# Tuning a minibinder against a bacterial sigma factor

The target is a sigma-70 family RNA polymerase sigma factor from Rhodobacterales, a kind of protein that directs bacterial RNA polymerase to promoters.

Target sequence: MPSRDTLGQEADAMKRYAITLTRNMDDADDLVQDCMERALRKWTLRKAGVPLRGWLFTMMRNLHVDRWRRQKRQTATQGDPESTAPVLPPNQDDHVELNKLLAHVMALPDDQRIALILVSVEGFTYGETAKTLGVPEGTVLSRVSRARAALRAATGDAAPKLRSVK

Starting design: SRRRRRRRRRFIARLKSLARTFLKGIFKLVFGDDDVSDEALEALEDLVEAFVEANGVPADDSDAPVILFQILDEIARRVRR

A model of the two together, with the target as the first chain:
Amino acid sequence: MPSRDTLGQEADAMKRYAITLTRNMDDADDLVQDCMERALRKWTLRKAGVPLRGWLFTMMRNLHVDRWRRQKRQTATQGDPESTAPVLPPNQDDHVELNKLLAHVMALPDDQRIALILVSVEGFTYGETAKTLGVPEGTVLSRVSRARAALRAATGDAAPKLRSVK
Amino acid sequence: SRRRRRRRRRFIARLKSLARTFLKGIFKLVFGDDDVSDEALEALEDLVEAFVEANGVPADDSDAPVILFQILDEIARRVRR
């Protein structure tokens, strides 16, 4: 039943989630590809009322865990998460406070950052996030709360400089 | 070519839109609203343009989220120094 257009509309969200799991662009692409192929084979197993994006994210997480377990048995990874590491030109951006905020987002523990992105950027409910991540809703709440507290602490006096005047 | 310039502009616009959504989402969580200054948004958009100018447009436009996280990761490395 799913068309390429239906699954294609989710491609951006799937890549966003995959990169947070793999932290390597080639591995993320492989994960999304496998997830799309599995979704097409398993489409009739999707329960009514389950949002497509949440179903895809759950499938991707399970695929990632399975891959990670196999890879763990084999030895050190050859993968360089940034093997095609891009070059950011000499700094033309002097917005120190913005850069600090963004750096603190990237410094969050992985579980907190992933929960923050799903809730705040992807618009998932806490329940949808919990189902996607395979944890209780209370765990999602605490991860988001900790991420929020860390970012508030990190911005401190900089918040007025980052916000609109008025 | 004209087609290549149009594709580059389209990708930059998409990446900027994604970056704005990301930053506003962070603001809504942290501060309760998405009231980001024009200066902060413009600074992020300038970084996006500079990155694409230096590295080109990926073959697949769906790589925009990956590119965004690469930009963020590089910013994080520079701040740690």

Every structure and binding outcome here comes from computation, not experiment.

The binder has 81 residues and three helices. On helix 1, its Leu23, Ile26, Phe27, Leu29 and Val30 meet a largely hydrophobic target surface that includes Leu98, Leu101, Leu116 and Leu151. The following loop pairs with the backbone of target Leu162 and Ser164. Helix 2 runs past target His95 and the loop from Pro86 to Pro89, while helix 3 covers target Ile19, Met25, Leu102 and Met106.

Each design mutates the best so far, the incumbent, and is compared with it. Mutations carry forward only when their design becomes the incumbent.

## Design 1: D73E

Binder Asp73, on helix 3, only grazes target Arg23 and Met106. Lengthening it to glutamate leaves predicted binding about the same. Glu73 forms a salt bridge with Arg23 and rests against Met106, but the cost of ordering a flexible side chain may offset the gain.

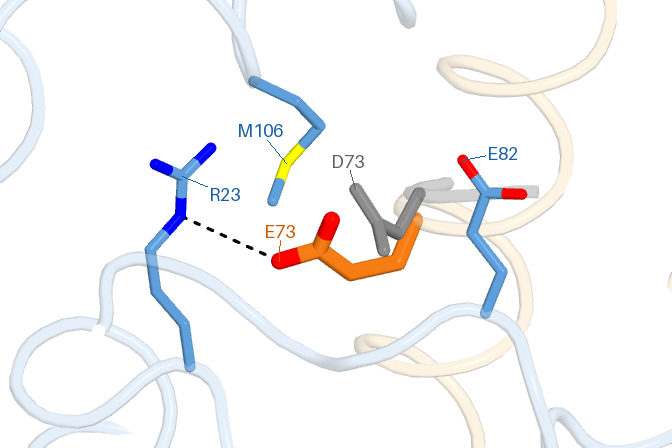
D73E, with the old side chain in gray, the new one in orange, and target Arg23, Glu82 and Met106 in blue. Only one of the repeated predictions is pictured each time, with dashes for its possible hydrogen bonds; the text follows the consensus of the predictions, so the two can differ.

## Design 2: F31N and I75A

Binder Phe31, on helix 1, lies against target Thr155 and Ala159, while Ile75, on helix 3, contacts target Asn99 and Leu102. The double mutant is predicted to bind worse. Both replacements hardly reach the target, so lost hydrophobic packing is the likely cause, though either site could be responsible.

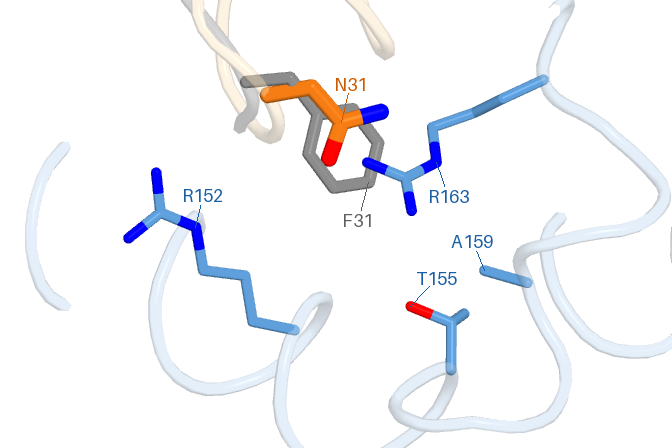
F31N beside target Arg152, Thr155, Ala159 and Arg163.

## Design 3: V36L and L47Q

The binder's loop residue Val36 makes a backbone hydrogen bond to target Ser164, and its Leu47, on helix 2, brushes target Leu88 and Asn99. Together the mutations are predicted to boost binding, and this design becomes the incumbent.

Gln47 hydrogen-bonds to Asn99, while Leu36 loses the backbone bond. Matching one amide with another plausibly helps, but helix 1 contacts also shift, and neither mutation is tested alone.

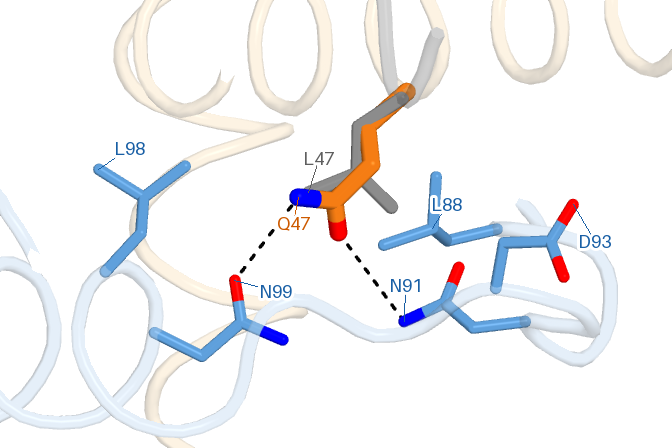
L47Q among target Leu88, Asn91, Leu98 and Asn99.

## Design 4: A40L and F51L

On binder helix 2, Ala40 touches target His95, and Phe51 covers target Pro86, Val87 and Leu88. Putting leucine at both is inferior by the score. Leu40 meets target Leu162 instead of His95, Leu51 misses Val87, and binder Ser37 loses a hydrogen bond to Leu162. Either the reduced coverage or a disturbed loop could account for the drop.

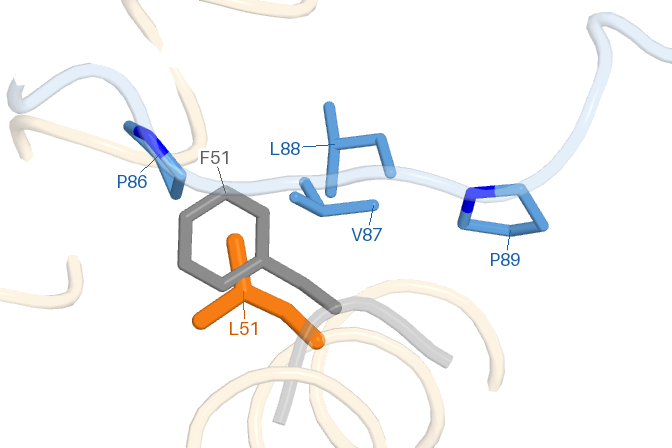
F51L alongside target Pro86, Val87, Leu88 and Pro89.

## Design 5: L29Y and L72F

Binder Leu29, on helix 1, nestles against target Leu116, Ser120 and Val144, and Leu72, on helix 3, against target Leu102 and Met106. The aromatic pair ties with the incumbent by the score. Tyr29 adds packing and a hydrogen bond to target Tyr126, while Phe72 keeps the same partners. The leucines may already supply most of what these sites reward.

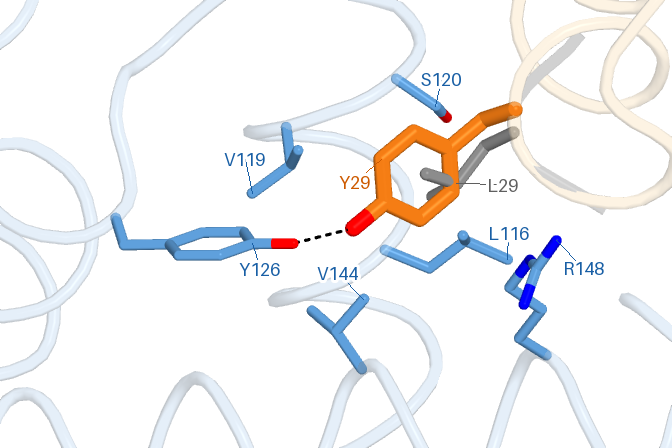
L29Y with target Leu116, Val119, Ser120, Tyr126, Val144 and Arg148.

## Design 6: F27W

On helix 1, binder Phe27 leans on target Leu162 and Arg163. Tryptophan is predicted to bind about equally well. Its larger ring keeps both partners and also reaches target Leu101 and Ala159. The contacts do not explain why this brings no benefit.

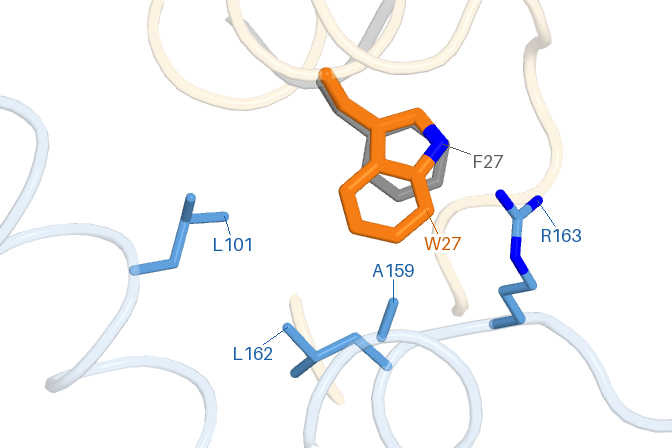
F27W near target Leu101, Ala159, Leu162 and Arg163.

## Design 7: R78K

Binder Arg78, on helix 3, lies along target Leu88 and hydrogen-bonds to that loop's backbone. With lysine, predicted binding is essentially unchanged. Lys78 keeps the packing without the hydrogen bonds, suggesting that those bonds contribute little.

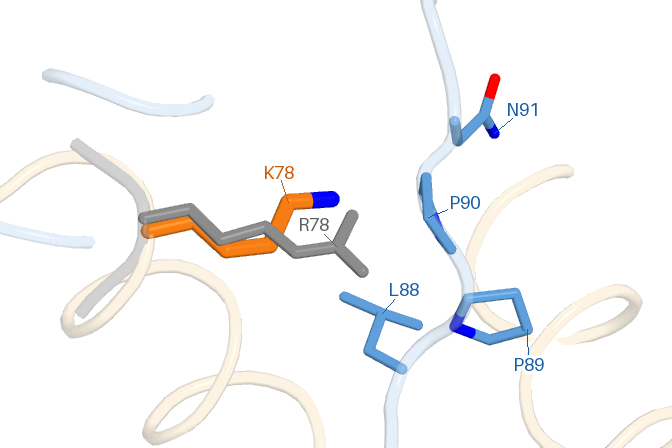
R78K next to target Leu88, Pro89, Pro90 and Asn91.

## Design 8: L18E

Binder Leu18, on helix 1, makes only glancing contact with target Asp12 and Arg16. The glutamate version is predicted to bind better and takes over as incumbent.

Glu18 forms a salt bridge with Arg16, although it also sits near the negative Asp12. The attraction probably outweighs the repulsion, making use of a charged patch where leucine has little to offer.

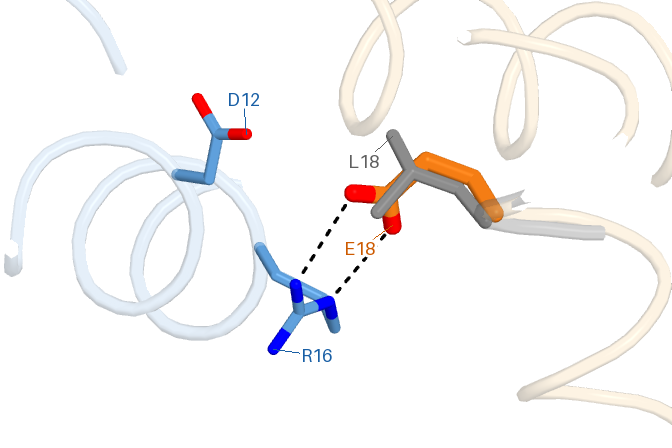
L18E with target Asp12 and Arg16.

## Design 9: F22K and I71K

In the incumbent, helix 1 places Phe22 against target Leu102, Ile117 and Val121, while helix 3's Ile71 skims target Leu88. Two lysines here are predicted to diminish binding sharply.

Lys22 retains only Val121, Lys71 stays peripheral, and binder Glu18 loses its salt bridge. Placing a charge in a hydrophobic patch is a likely penalty, though I71K may share the blame.

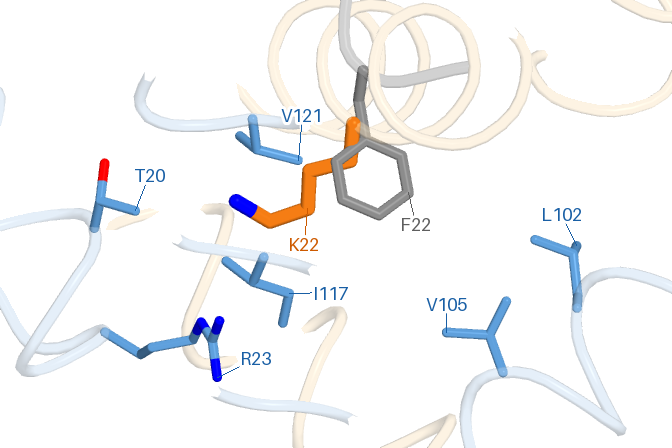
F22K amid target Arg23, Leu102, Val105, Ile117 and Val121.

## Design 10: T21R

Binder Thr21, on helix 1, scarcely reaches target Val121. Arginine comes out level by the score. It forms a salt bridge with target Glu122 and a hydrogen bond to the Val121 backbone, but also approaches target Arg16 and Arg53. Attraction and repulsion may roughly cancel.

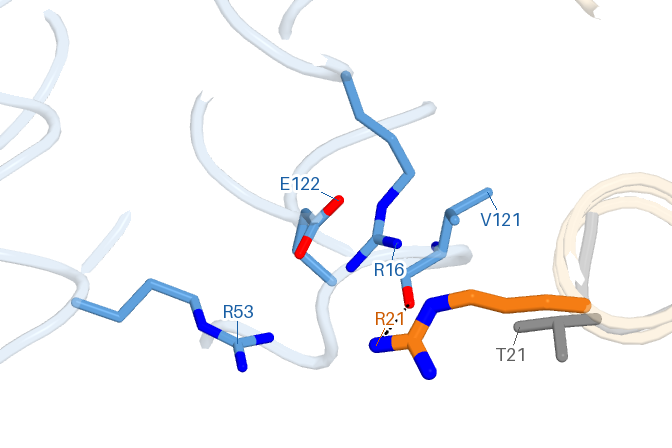
T21R among target Arg16, Arg53, Val121 and Glu122.

## Design 11: A43Y and L72I

Binder Ala43, on helix 2, sits against target His95, while binder Leu72 contacts target Leu102 and Met106. This pair is predicted to bind worse.

Tyr43 hydrogen-bonds to target Asp94 and Asn99, but binder Gln47 loses its own bond to Asn99. The bulky ring may displace a useful interaction. Alternatively, Ile72 keeps its partners but, being beta-branched, may suit the helix less well.

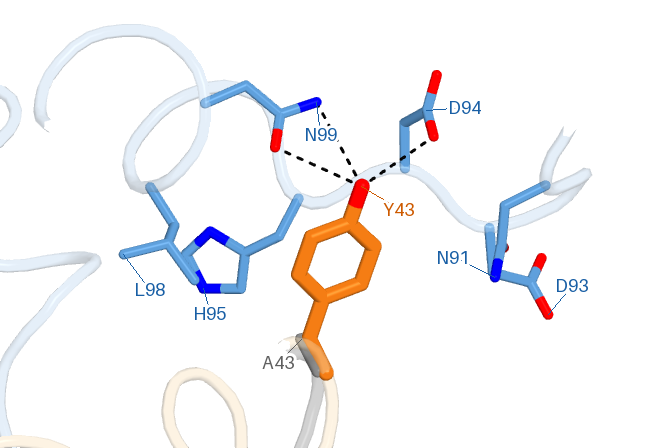
A43Y beside target Asp94, His95, Leu98 and Asn99.

## Design 12: L29G and F31T

Near the end of binder helix 1, Leu29 touches target Leu116, Val119, Ser120 and Val144, and Phe31 touches target Arg152, Asp157 and Ala159. Shrinking both is predicted to diminish binding. Gly29 keeps only a backbone hydrogen bond to target Arg148, and Thr31 just brushes Ala159. As in design 2, removing hydrophobic bulk appears costly.

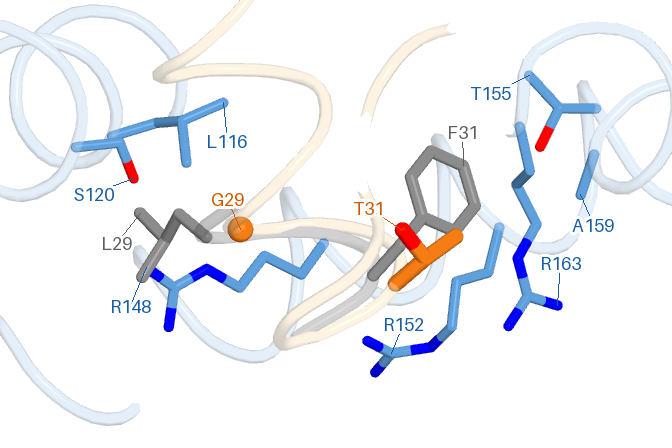
L29G and F31T with target Leu116, Ser120, Arg148, Arg152 and Ala159.

## Design 13: F27Y and S37L

Binder Phe27 and the loop residue Ser37 both contact target Leu162 and Arg163, with the serine hydrogen-bonding to the Leu162 backbone. Predicted binding holds roughly steady after both mutations. Tyr27 shifts to target Leu101, and Leu37 has no consistent partner. Either the serine's bonds are dispensable or the new packing compensates.

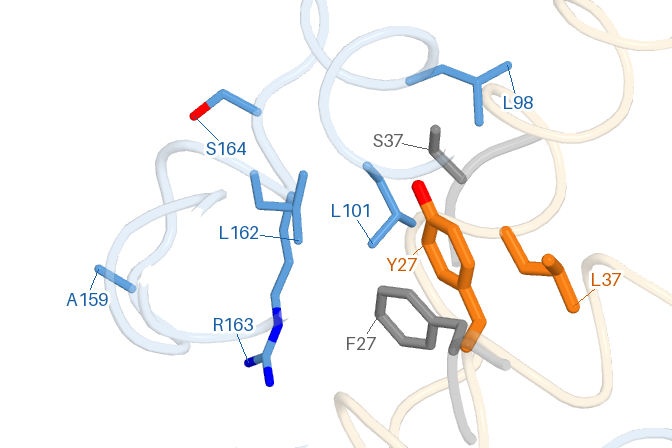
F27Y and S37L near target Leu101, Leu162, Arg163 and Ser164.

## Design 14: E18W and G25L

On binder helix 1, Glu18 pairs with target Arg16, and Gly25 lies just within reach of target Ser120. The bulkier design is far inferior by the score.

The salt bridge disappears, neither new side chain packs well, and binder Ile26 and Leu29 lose target Leu116 and Val119, respectively. Leucine at 25 may wedge the helix away, though its effect cannot be separated from the lost charge.

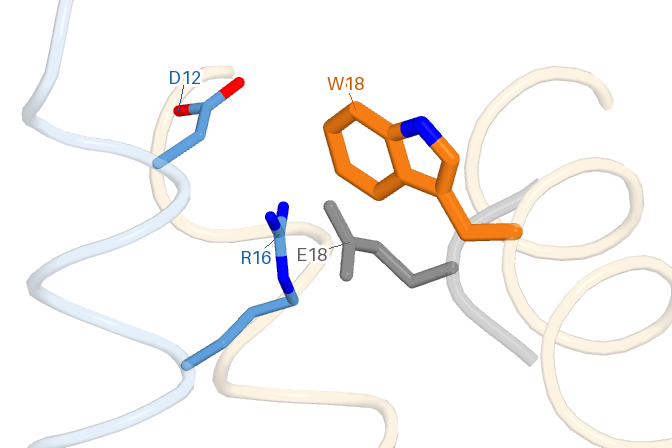
E18W with target Asp12 and Arg16.

## Design 15: D63Q and V66Y

The binder's loop residue Asp63 forms a salt bridge with target Lys15 but lies near the negative target Asp29. Binder Val66, on helix 3, touches target Ile19 and Met25. The pair is superior by the score and gives a new incumbent.

Tyr66 keeps both partners, adds target Lys15 and Ala28, and hydrogen-bonds to Asp29. Gln63 gives up the salt bridge but removes the like-charge pairing. Fuller packing and relieved repulsion may both contribute.

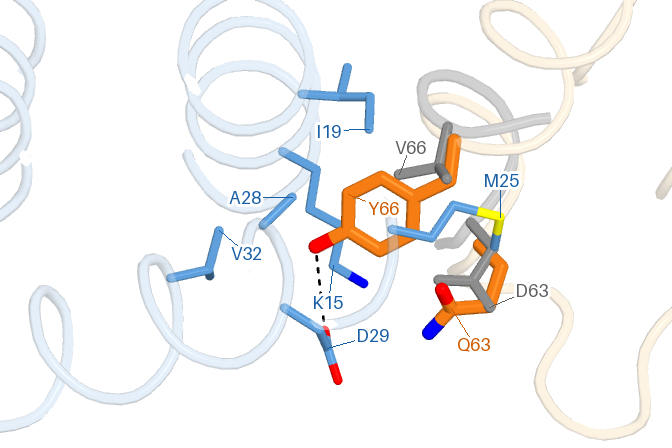
V66Y and D63Q with target Lys15, Ile19, Met25, Ala28 and Asp29.

## Design 16: L23F and Q47L

Binder Leu23, on helix 1, contacts target Leu98, while binder Gln47 rests on target Gln92 and hydrogen-bonds to Asn99. The mutant is predicted to bind worse. Phe23 adds target Leu101, and Leu47 trades its polar partners for target Leu88. This fits design 3 in suggesting that the Asn99 bond matters, although neither design isolates it.

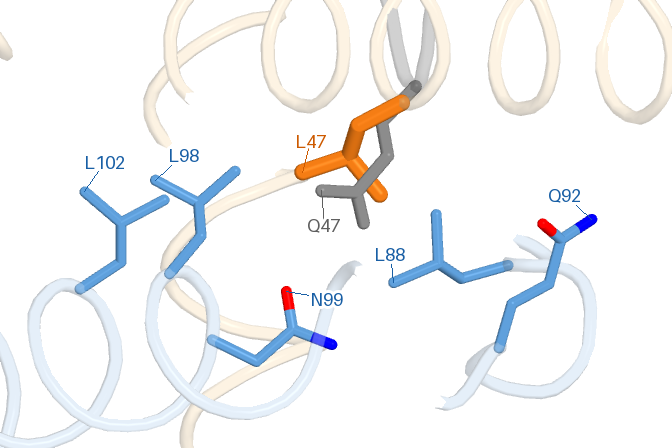
Q47L among target Leu88, Gln92, Leu98 and Asn99.

## The resulting binder

Design 15 is the overall best. It carries L18E, V36L, L47Q, D63Q and V66Y, has a confidently modelled interface, and is predicted to bind far better than the start.

Final sequence: SRRRRRRRRRFIARLKSEARTFLKGIFKLVFGDDDLSDEALEALEDQVEAFVEANGVPADDSQAPYILFQILDEIARRVRR

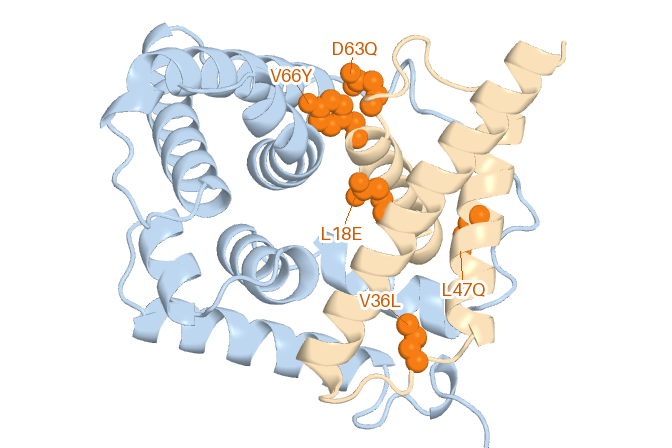
The final complex, with the target in pale blue, the binder in pale orange, and side chains that differ from the start as orange spheres.

## What this target wants

The predictions favor a hydrophobic center: binder Phe22, Leu29 and Phe31 on helix 1, with Leu72 and Ile75 on helix 3 covering the region around target Leu102. This evidence comes from paired mutations, so each residue's share is uncertain.

Around that center, they favor matched polar groups. The clearest case is glutamate at binder position 18, facing target Arg16. Glutamine at 47, facing target Asn99, also looks useful, as does tyrosine at 66 with a neutral residue at 63 near target Asp29.

They argue against designs that put charge at binder position 22, shrink 29, 31, 51 or 75, or add bulk at 25, 40 or 43. Extra contacts alone are a poor guide, since those made by binder Arg21, Trp27 and Glu73 leave predicted binding about where it was.